The target, the regulatory protein RecX from Eggerthella sinensis: MPATPEEIRAALQAQIKAIEGGAQARTPFQEEPPFGRPSSLRERPSYSHEAPDDLLVDLGPRAASSELLGGISEANPQDPQNPHADPAAAFRKIERLCLVREQASEQLRQRLARDGFEPDAVETAVARALACGLVDDSRFADVLVRSRLAQGRGRRGIAAELEALGIDADGVEALAAGDGDDAGEVDRALALLDRKPPRAKNRRDAAYRRLAGKGFSASVSSTAARLWCESNPE

The starting design, an 82-residue minibinder: PSEKEARERSKALDKLPIEAIKNIDGIELIGEAKSRFEKITDDYYLYRFILRGKNKEGQEFLFIFNFEDIDGKWKLSSLSVN

Computed backbone of the complex, before any changes:
Amino acid sequence: MPATPEEIRAALQAQIKAIEGGAQARTPFQEEPPFGRPSSLRERPSYSHEAPDDLLVDLGPRAASSELLGGISEANPQDPQNPHADPAAAFRKIERLCLVREQASEQLRQRLARDGFEPDAVETAVARALACGLVDDSRFADVLVRSRLAQGRGRRGIAAELEALGIDADGVEALAAGDGDDAGEVDRALALLDRKPPRAKNRRDAAYRRLAGKGFSASVSSTAARLWCESNPE
Amino acid sequence: PSEKEARERSKALDKLPIEAIKNIDGIELIGEAKSRFEKITDDYYLYRFILRGKNKEGQEFLFIFNFEDIDGKWKLSSLSVN
């Protein structure tokens, strides 16, 4: 009996976790891992040139247009075959999308629906992708949160992004971590204002609007704008 | 650490998925591995490795390994086999 994908995945995961966790499980191809020093908190989110963020795959309009058009032209009116009703065809599309980037299940549902796949085919294909581990919303959420925090986004706005993708933001540990309280958010907001000081005549109002535009809550934005003005008198 | 050091760590990790798959009895790797390196912050990097293999029955598998490198320490963050 050949090993199933699930059995293969479990065996691979066990091998790698043993190496990741362990001096005793050290392998020859990890003789001396180079440890770099942590670099400063100098954020790099403003350099979004090739923005290969997790969400950008869902926003790839040119790839979407070419794939969508090609798939529909296969249907022959005299042949009742309909690939958009076929869960296997939907699943093959998911595989291709996941080759490029981590995907959220709701992104895939929306993309497949937009491509014309029938709801039952979409549901079946996404369920299969989740069951085999090709799609993992928790993993996707962690990467999204860390990317957005590094871009200087406020936690309230990040939670809204996750909720729009059908991911319960309350369940994401990277948002619930201890450094995510209001004091920590105010510190992050102050750092943003120090890096990019507002230039408007009404500095406090401009600071508030900038922070709100970055997704900071109203209370954090108000507090940080006030503190920043007090620490940077004219 | 510097992005250069992270790239060197990702290259050292290139062998790990290959060796792990070779330890699975009856799986032969096919084609070239594809890799992707992505900087999220100065202290947070993502490495993705995509490999294909087949068993003795001719079934093909797609392997997707995702690693996180946080403060110079990597871990496997997800693994897909299809």

The site had two parts. One was an N-terminal helix of the target, presenting Ile8, Leu12 and Ile16. The other was a mixed surface, where the target's nonpolar Leu99, Leu134 and Val143 lay among the charged Glu102, Arg139 and Arg146. The binder met them with a helix and four strands. All structures and outcomes here were computed, and none was tested by experiment. Each variant carried several swaps in the binder and was compared with the template, the best design up to that point.

When Ala33 to Pro, Lys34 to Glu and Ile40 to Val were modeled, the predicted complex was stabilized. Pro33, in a loop, now brushed the target's Ser40, while position 34 still had no steady partner. Val40, in the first strand, rested against the target's Ser147 as isoleucine had. The binder shifted, but these small contact changes did not explain the gain. This variant became the template.

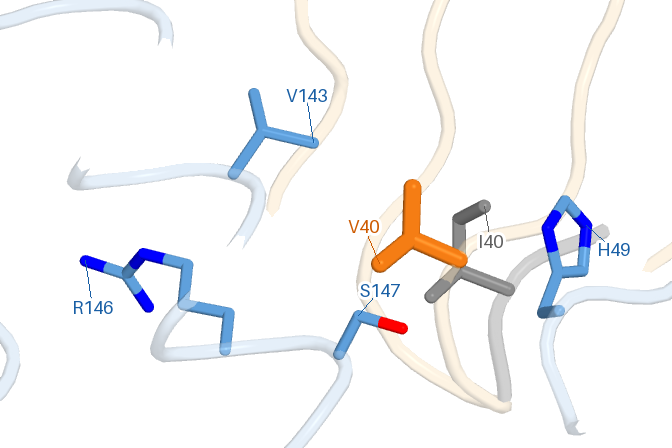
Ile40 to Val near the target's His49, Val143, Arg146 and Ser147, with the old side chain gray, the new one orange and target residues blue. In every panel, a dashed line is a polar contact in that particular model; the description keeps to bonds found in a majority of the models.

The variant with Asn23 to Glu, Glu32 to Phe and Leu46 to Tyr was predicted to bind far less tightly than the template. Glu23, in the helix, lost asparagine's hydrogen bond to the target's Gln15, and Phe32 found no partner. Tyr46, in the second strand, left the target's Val143 to hydrogen-bond with its Glu102, perhaps a poor exchange for a nonpolar contact.

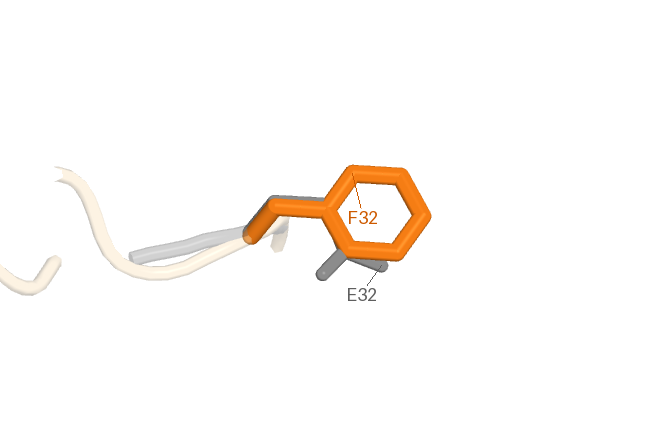
Glu32 to Phe, with the old binder laid onto the new pose and no target residue near enough to draw.

Arg48 to Glu, Glu57 to Thr and Asn82 to Ile strongly disfavored binding in the model. Arg48, in the second strand, had hydrogen-bonded to the backbone of the target's Val100 and formed a salt bridge with its Glu102. Reversing the charge probably made that position unwelcome. The binder adopted a different pose, with Glu48 and Ile82 meeting the target's Tyr208, and Thr57 no longer reaching its Pro2.

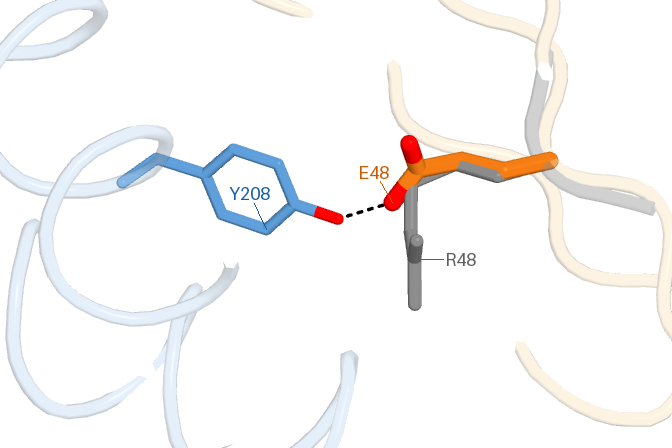
Arg48 to Glu beside the target's Tyr208, with the old binder laid onto the new pose.

For Asn23 to Asp, Val40 to Ile and Val81 to Asp, the computed outcome was sharply negative. Val81, in the last strand, had nestled against the target's Pro5, Ile8 and Arg9, whereas aspartate only grazed its Cys132. A charge is costly to bury, which may explain the retreat. Asp23 also let go of the target's Gln15, although Ile40 added contact with its Val143.

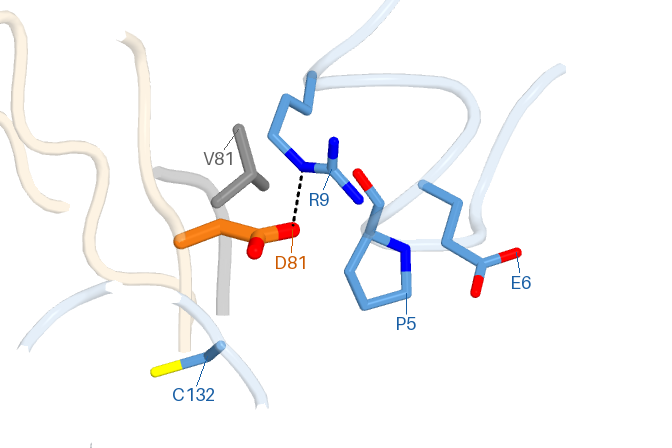
Val81 to Asp near the target's Pro5, Glu6, Arg9 and Cys132, with the old binder laid onto the new pose.

Modeling Ala20 to His, Leu46 to Lys and Asn66 to Tyr stabilized the predicted complex. Asn66, in the third strand, had hardly reached the target's Glu102 and Arg139. Tyrosine lay against both and hydrogen-bonded to the arginine, as its long ring and hydroxyl allow. His20 extended the helix's contacts to the target's Ile19, and Lys46 preserved the contact with its Val143. The contributions could not be separated, and all three swaps entered the template.

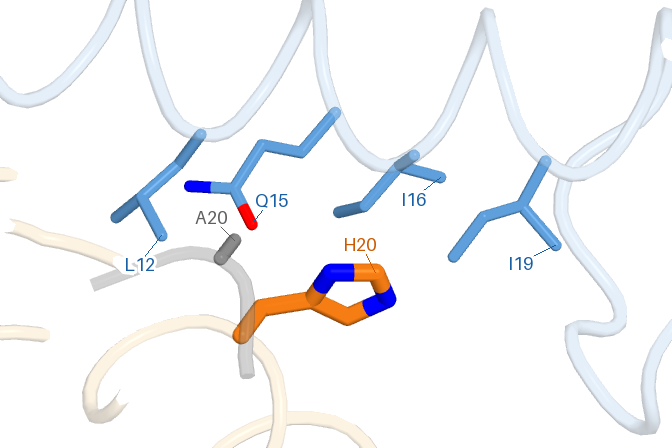
Ala20 to His beside the target's Leu12, Gln15, Ile16 and Ile19.

With Tyr66 to Asn, Ser78 to Lys and Asn82 to Asp, the binder was expected to hold much less tightly. Asn66 lost the tyrosine's hydrogen bond to the target's Arg139, and Lys78 lost the serine's while bringing a like charge nearby. Asp82 gained a salt bridge to the target's Arg128 but left its Phe91. The new ion pair apparently could not cover the losses.

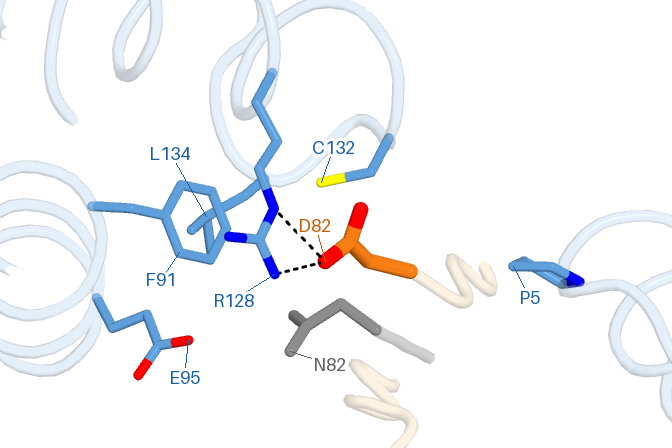
Asn82 to Asp among the target's Pro5, Phe91, Glu95, Arg128, Cys132 and Leu134.

Lys46 to Met, Gln59 to Glu and Tyr66 to Asp weighed heavily against predicted binding. Met46 kept the contact with the target's Val143, and position 59 remained unengaged. The likeliest cause was Asp66, which gave up the ring's contacts and placed a negative charge near the target's Glu102.

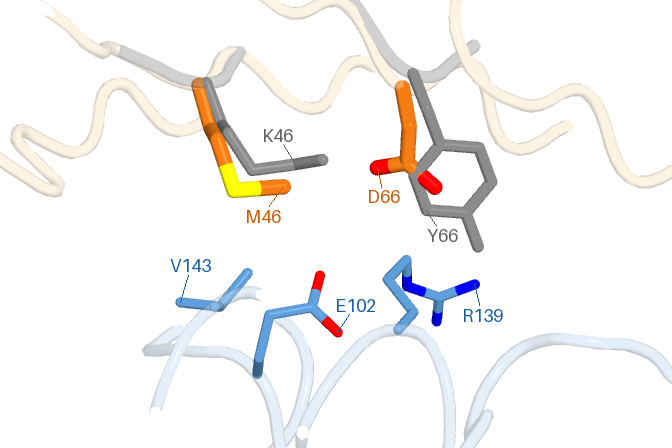
Tyr66 to Asp and Lys46 to Met near the target's Glu102, Arg139 and Val143, with the old binder laid onto the new pose.

The computed effect of Asp43 to Phe, Phe65 to His and Leu79 to Met was negative. Position 43 touched nothing steadily in either form, and His65 lost a faint contact with the target's Leu12. Met79 kept Leu12 and reached the target's Ile16, but lost leucine's contacts with its Arg9, including a backbone hydrogen bond. The last strand seemed to fit less well, since the binder's Ser80 also lost its hydrogen bonds to the target backbone.

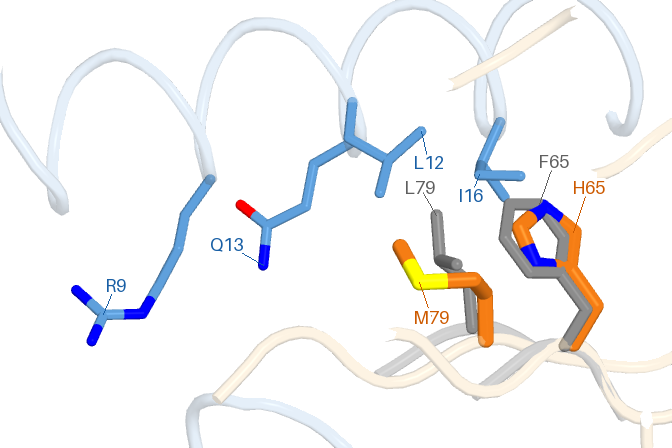
Leu79 to Met and Phe65 to His beside the target's Arg9, Leu12, Gln13 and Ile16.

When Tyr44 to Leu, Lys46 to Gly and Gln59 to Ala were modeled, the predicted complex was severely destabilized. The binder could not be placed reliably, so its new contacts were unknown. In the template, Tyr44 had leaned on the target's Arg146 and Lys46 on its Val143. Removing a ring and an entire side chain plausibly stripped the second strand of support.

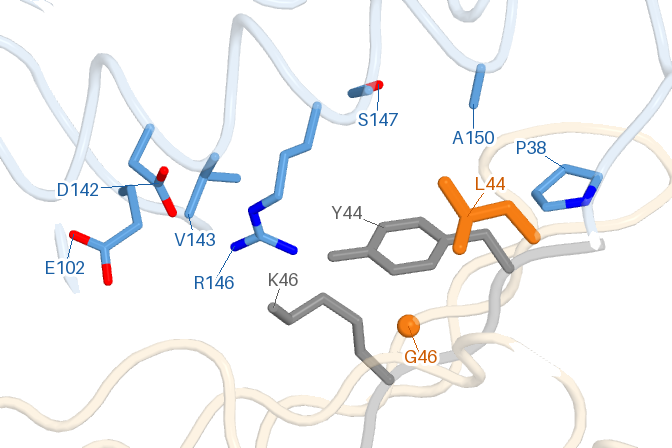
Tyr44 to Leu and Lys46 to Gly, with target residues including Glu102, Val143 and Arg146.

The variant carrying Glu38 to Val, Tyr44 to Leu and Tyr66 to Leu was predicted to bind far more weakly. Again no dependable pose emerged. Glu38 had lacked a steady partner, but each tyrosine had lain against a target arginine, Arg146 or Arg139. Leucine offers neither a flat aromatic face nor a hydroxyl, which may have mattered.

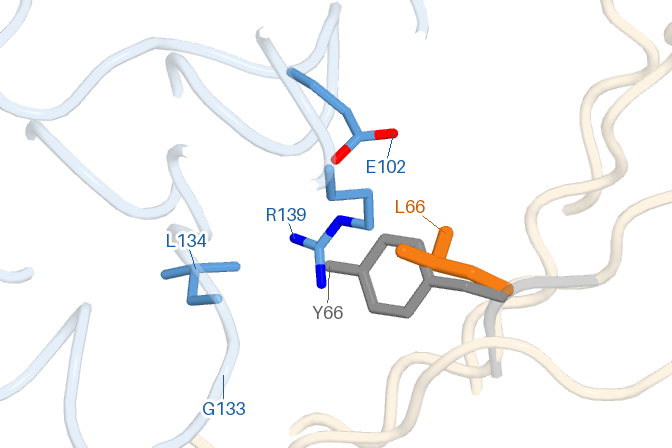
Tyr66 to Leu near the target's Glu102, Leu134 and Arg139, with the variant laid onto the earlier design's pose.

Arg36 to Glu, Val40 to Ile and Val81 to Glu strongly disfavored modeled binding. Contacts at positions 36 and 40 were unchanged. Glu81 formed a salt bridge with the target's Arg9 but surrendered valine's fit against its Pro5 and Ile8. Position 81 thus seemed to need a nonpolar side chain, although both acidic swaps there had come with Ile40.

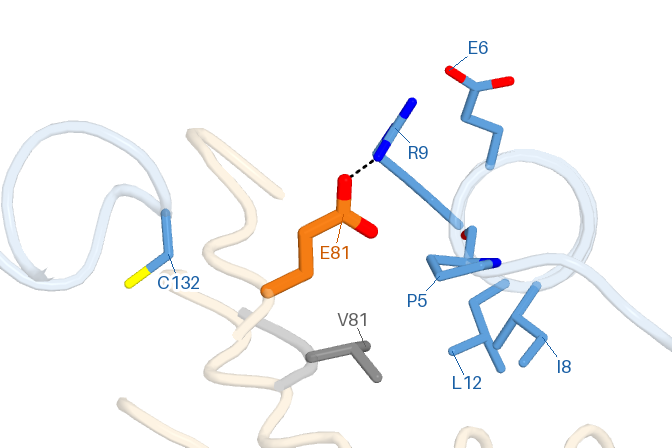
Val81 to Glu among the target's Pro5, Ile8, Arg9, Leu12 and Cys132.

For Tyr66 to Asp, Ile70 to Leu and Lys75 to Thr, the calculation was decidedly negative. The binder took a different pose, in which none of the three held the target steadily. Ile70 had made no lasting contact and Lys75 had only skimmed the target's Gln30, so suspicion fell on the loss of the tyrosine.

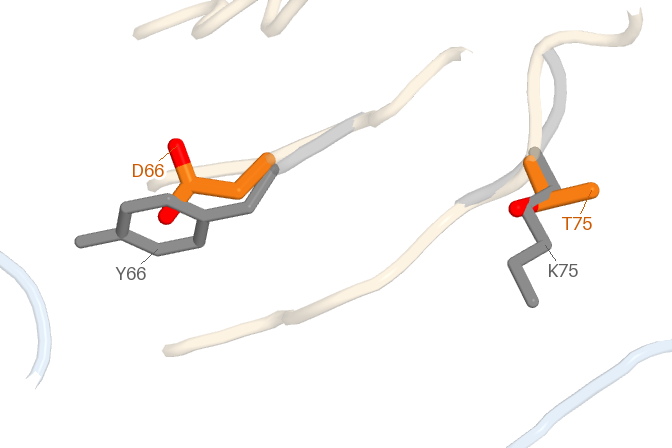
Tyr66 to Asp and Lys75 to Thr, with the old binder laid onto the new pose and no target residue within drawing range.

Introducing His20 to Ala, Arg48 to Lys and Tyr66 to Asn greatly destabilized the modeled complex. Ala20 no longer reached the target's Ile19. Arg48 had hydrogen-bonded to the target backbone at Cys98, Leu99 and Val100, and lysine kept only the bond to Cys98 while resting on Leu99. Asn66 lost the target's Arg139 altogether. Any of these losses could have contributed.

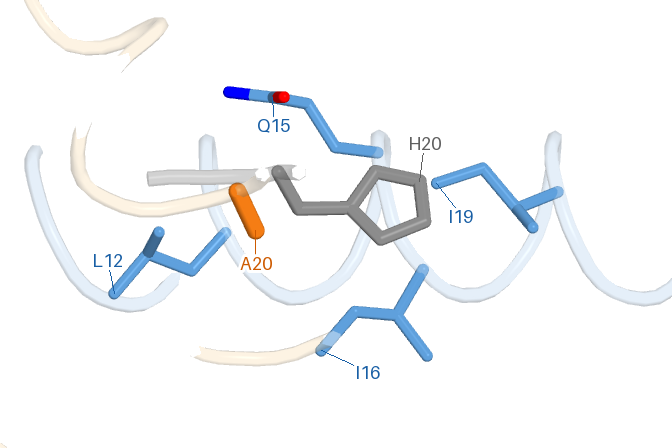
His20 to Ala beside the target's Leu12, Gln15, Ile16 and Ile19.

The variant with Glu38 to Val, Arg52 to Val and Lys75 to Glu was expected to bind much less tightly than the template. The valines found the target's Val57 and Leu68, while Arg52's light contact with its Glu95 and Leu99 disappeared. Glu75 brushed the target's Arg26 instead of its Gln30. These modest changes did not explain so large a decline.

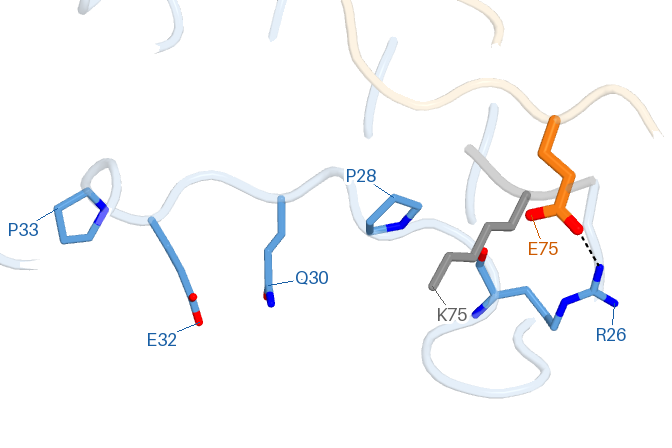
Lys75 to Glu near the target's Arg26, Pro28, Gln30, Glu32 and Pro33.

Leu16 to His, Lys39 to Tyr and Lys46 to Gln worked strongly against predicted binding. His16 gained contact with the target's Phe29, and Tyr39 grazed its Ser48 and His49. Gln46, like the earlier tyrosine there, abandoned the target's Val143 for a hydrogen bond to its Glu102, again suggesting an unfavorable trade.

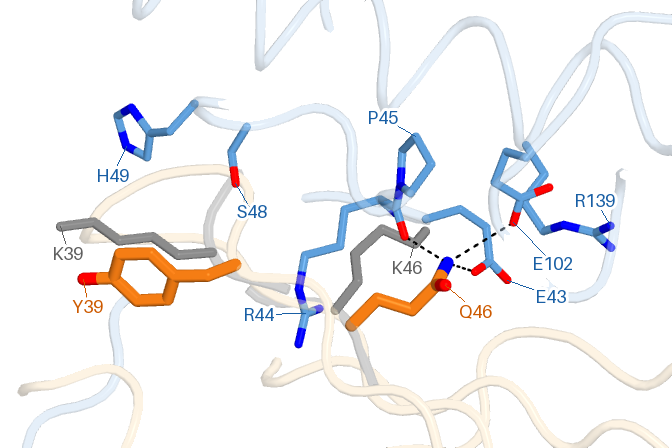
Lys46 to Gln and Lys39 to Tyr, with target residues including Ser48, His49, Glu102 and Arg139.

For His20 to Ala, Arg36 to Gly and Arg48 to Lys, the computed outcome was positive. Ala20 kept its backbone hydrogen bond to the target's Gln15, and Lys48 bonded to the backbone of its Cys98. Gly36, in the first strand, approached the target's Glu43 and Arg44, and the binder's Arg7 and Asp14 newly engaged the same target loop. Removing a bulky positive side chain may have let this arginine-rich loop draw close. The swaps at 20 and 48 had fared badly alongside Asn66, so keeping Tyr66, adding Gly36 or both presumably made the difference. This variant became the template.

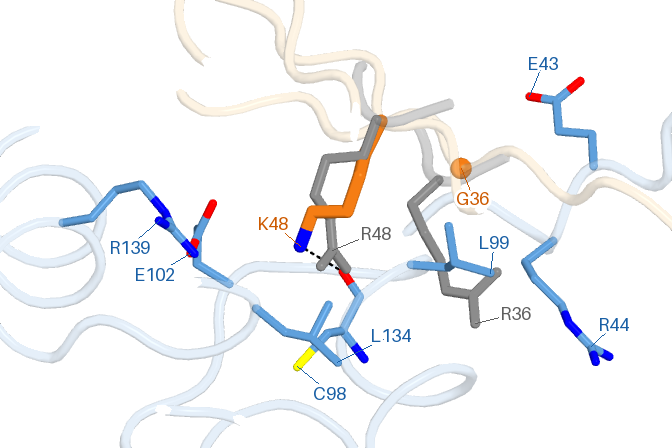
Arg48 to Lys and Arg36 to Gly near the target's Glu43, Arg44, Cys98 and Leu99, with the old binder laid onto the new pose.

That last variant was the best overall, with a confidently modeled interface and far better predicted binding than the starting design. It carried Pro33, Glu34, Gly36, Val40, Lys46, Lys48 and Tyr66, with position 20 back at alanine.

Its sequence: PSEKEARERSKALDKLPIEAIKNIDGIELIGEPESGFEKVTDDYYKYKFILRGKNKEGQEFLFIFYFEDIDGKWKLSSLSVN

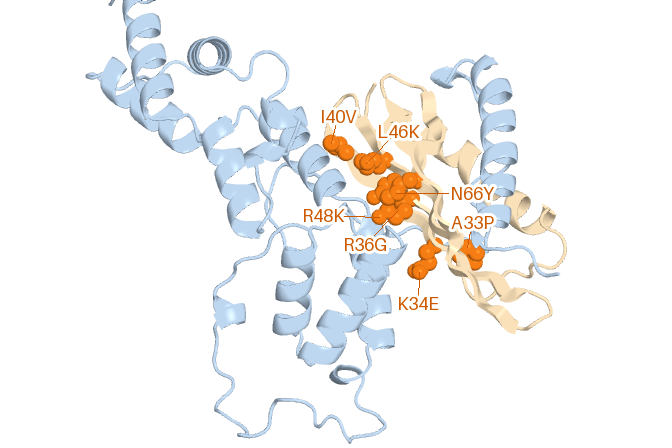
The final complex, with the target pale blue, the binder pale orange and side chains that differ from the start as orange spheres.

The predictions favored a binder that covered the target's N-terminal helix with nonpolar side chains, here Ile21, Phe61, Phe63, Phe65, Leu76, Leu79 and Val81, while Asn23 hydrogen-bonded to the target's Gln15. On the mixed surface they favored Tyr66 against the target's Arg139 and Tyr44 against its Arg146. Position 46 did best with a side chain that reached the target's Val143, and position 48 with a positive one that could hydrogen-bond to the backbone around the target's Cys98. The best model also engaged the target's loop: the binder's Asp14, Glu32 and Glu34 paired with the target's Arg37, Arg42 and Arg44, and backbone hydrogen bonds formed next to the binder's Gly36.

The predictions argued against replacing either tyrosine, placing an acid at 48, 66 or 81, or trading a snug nonpolar contact for an isolated polar one. Because swaps always came in groups, these preferences remained inferences, best supported at Tyr66, where every replacement accompanied a large predicted loss.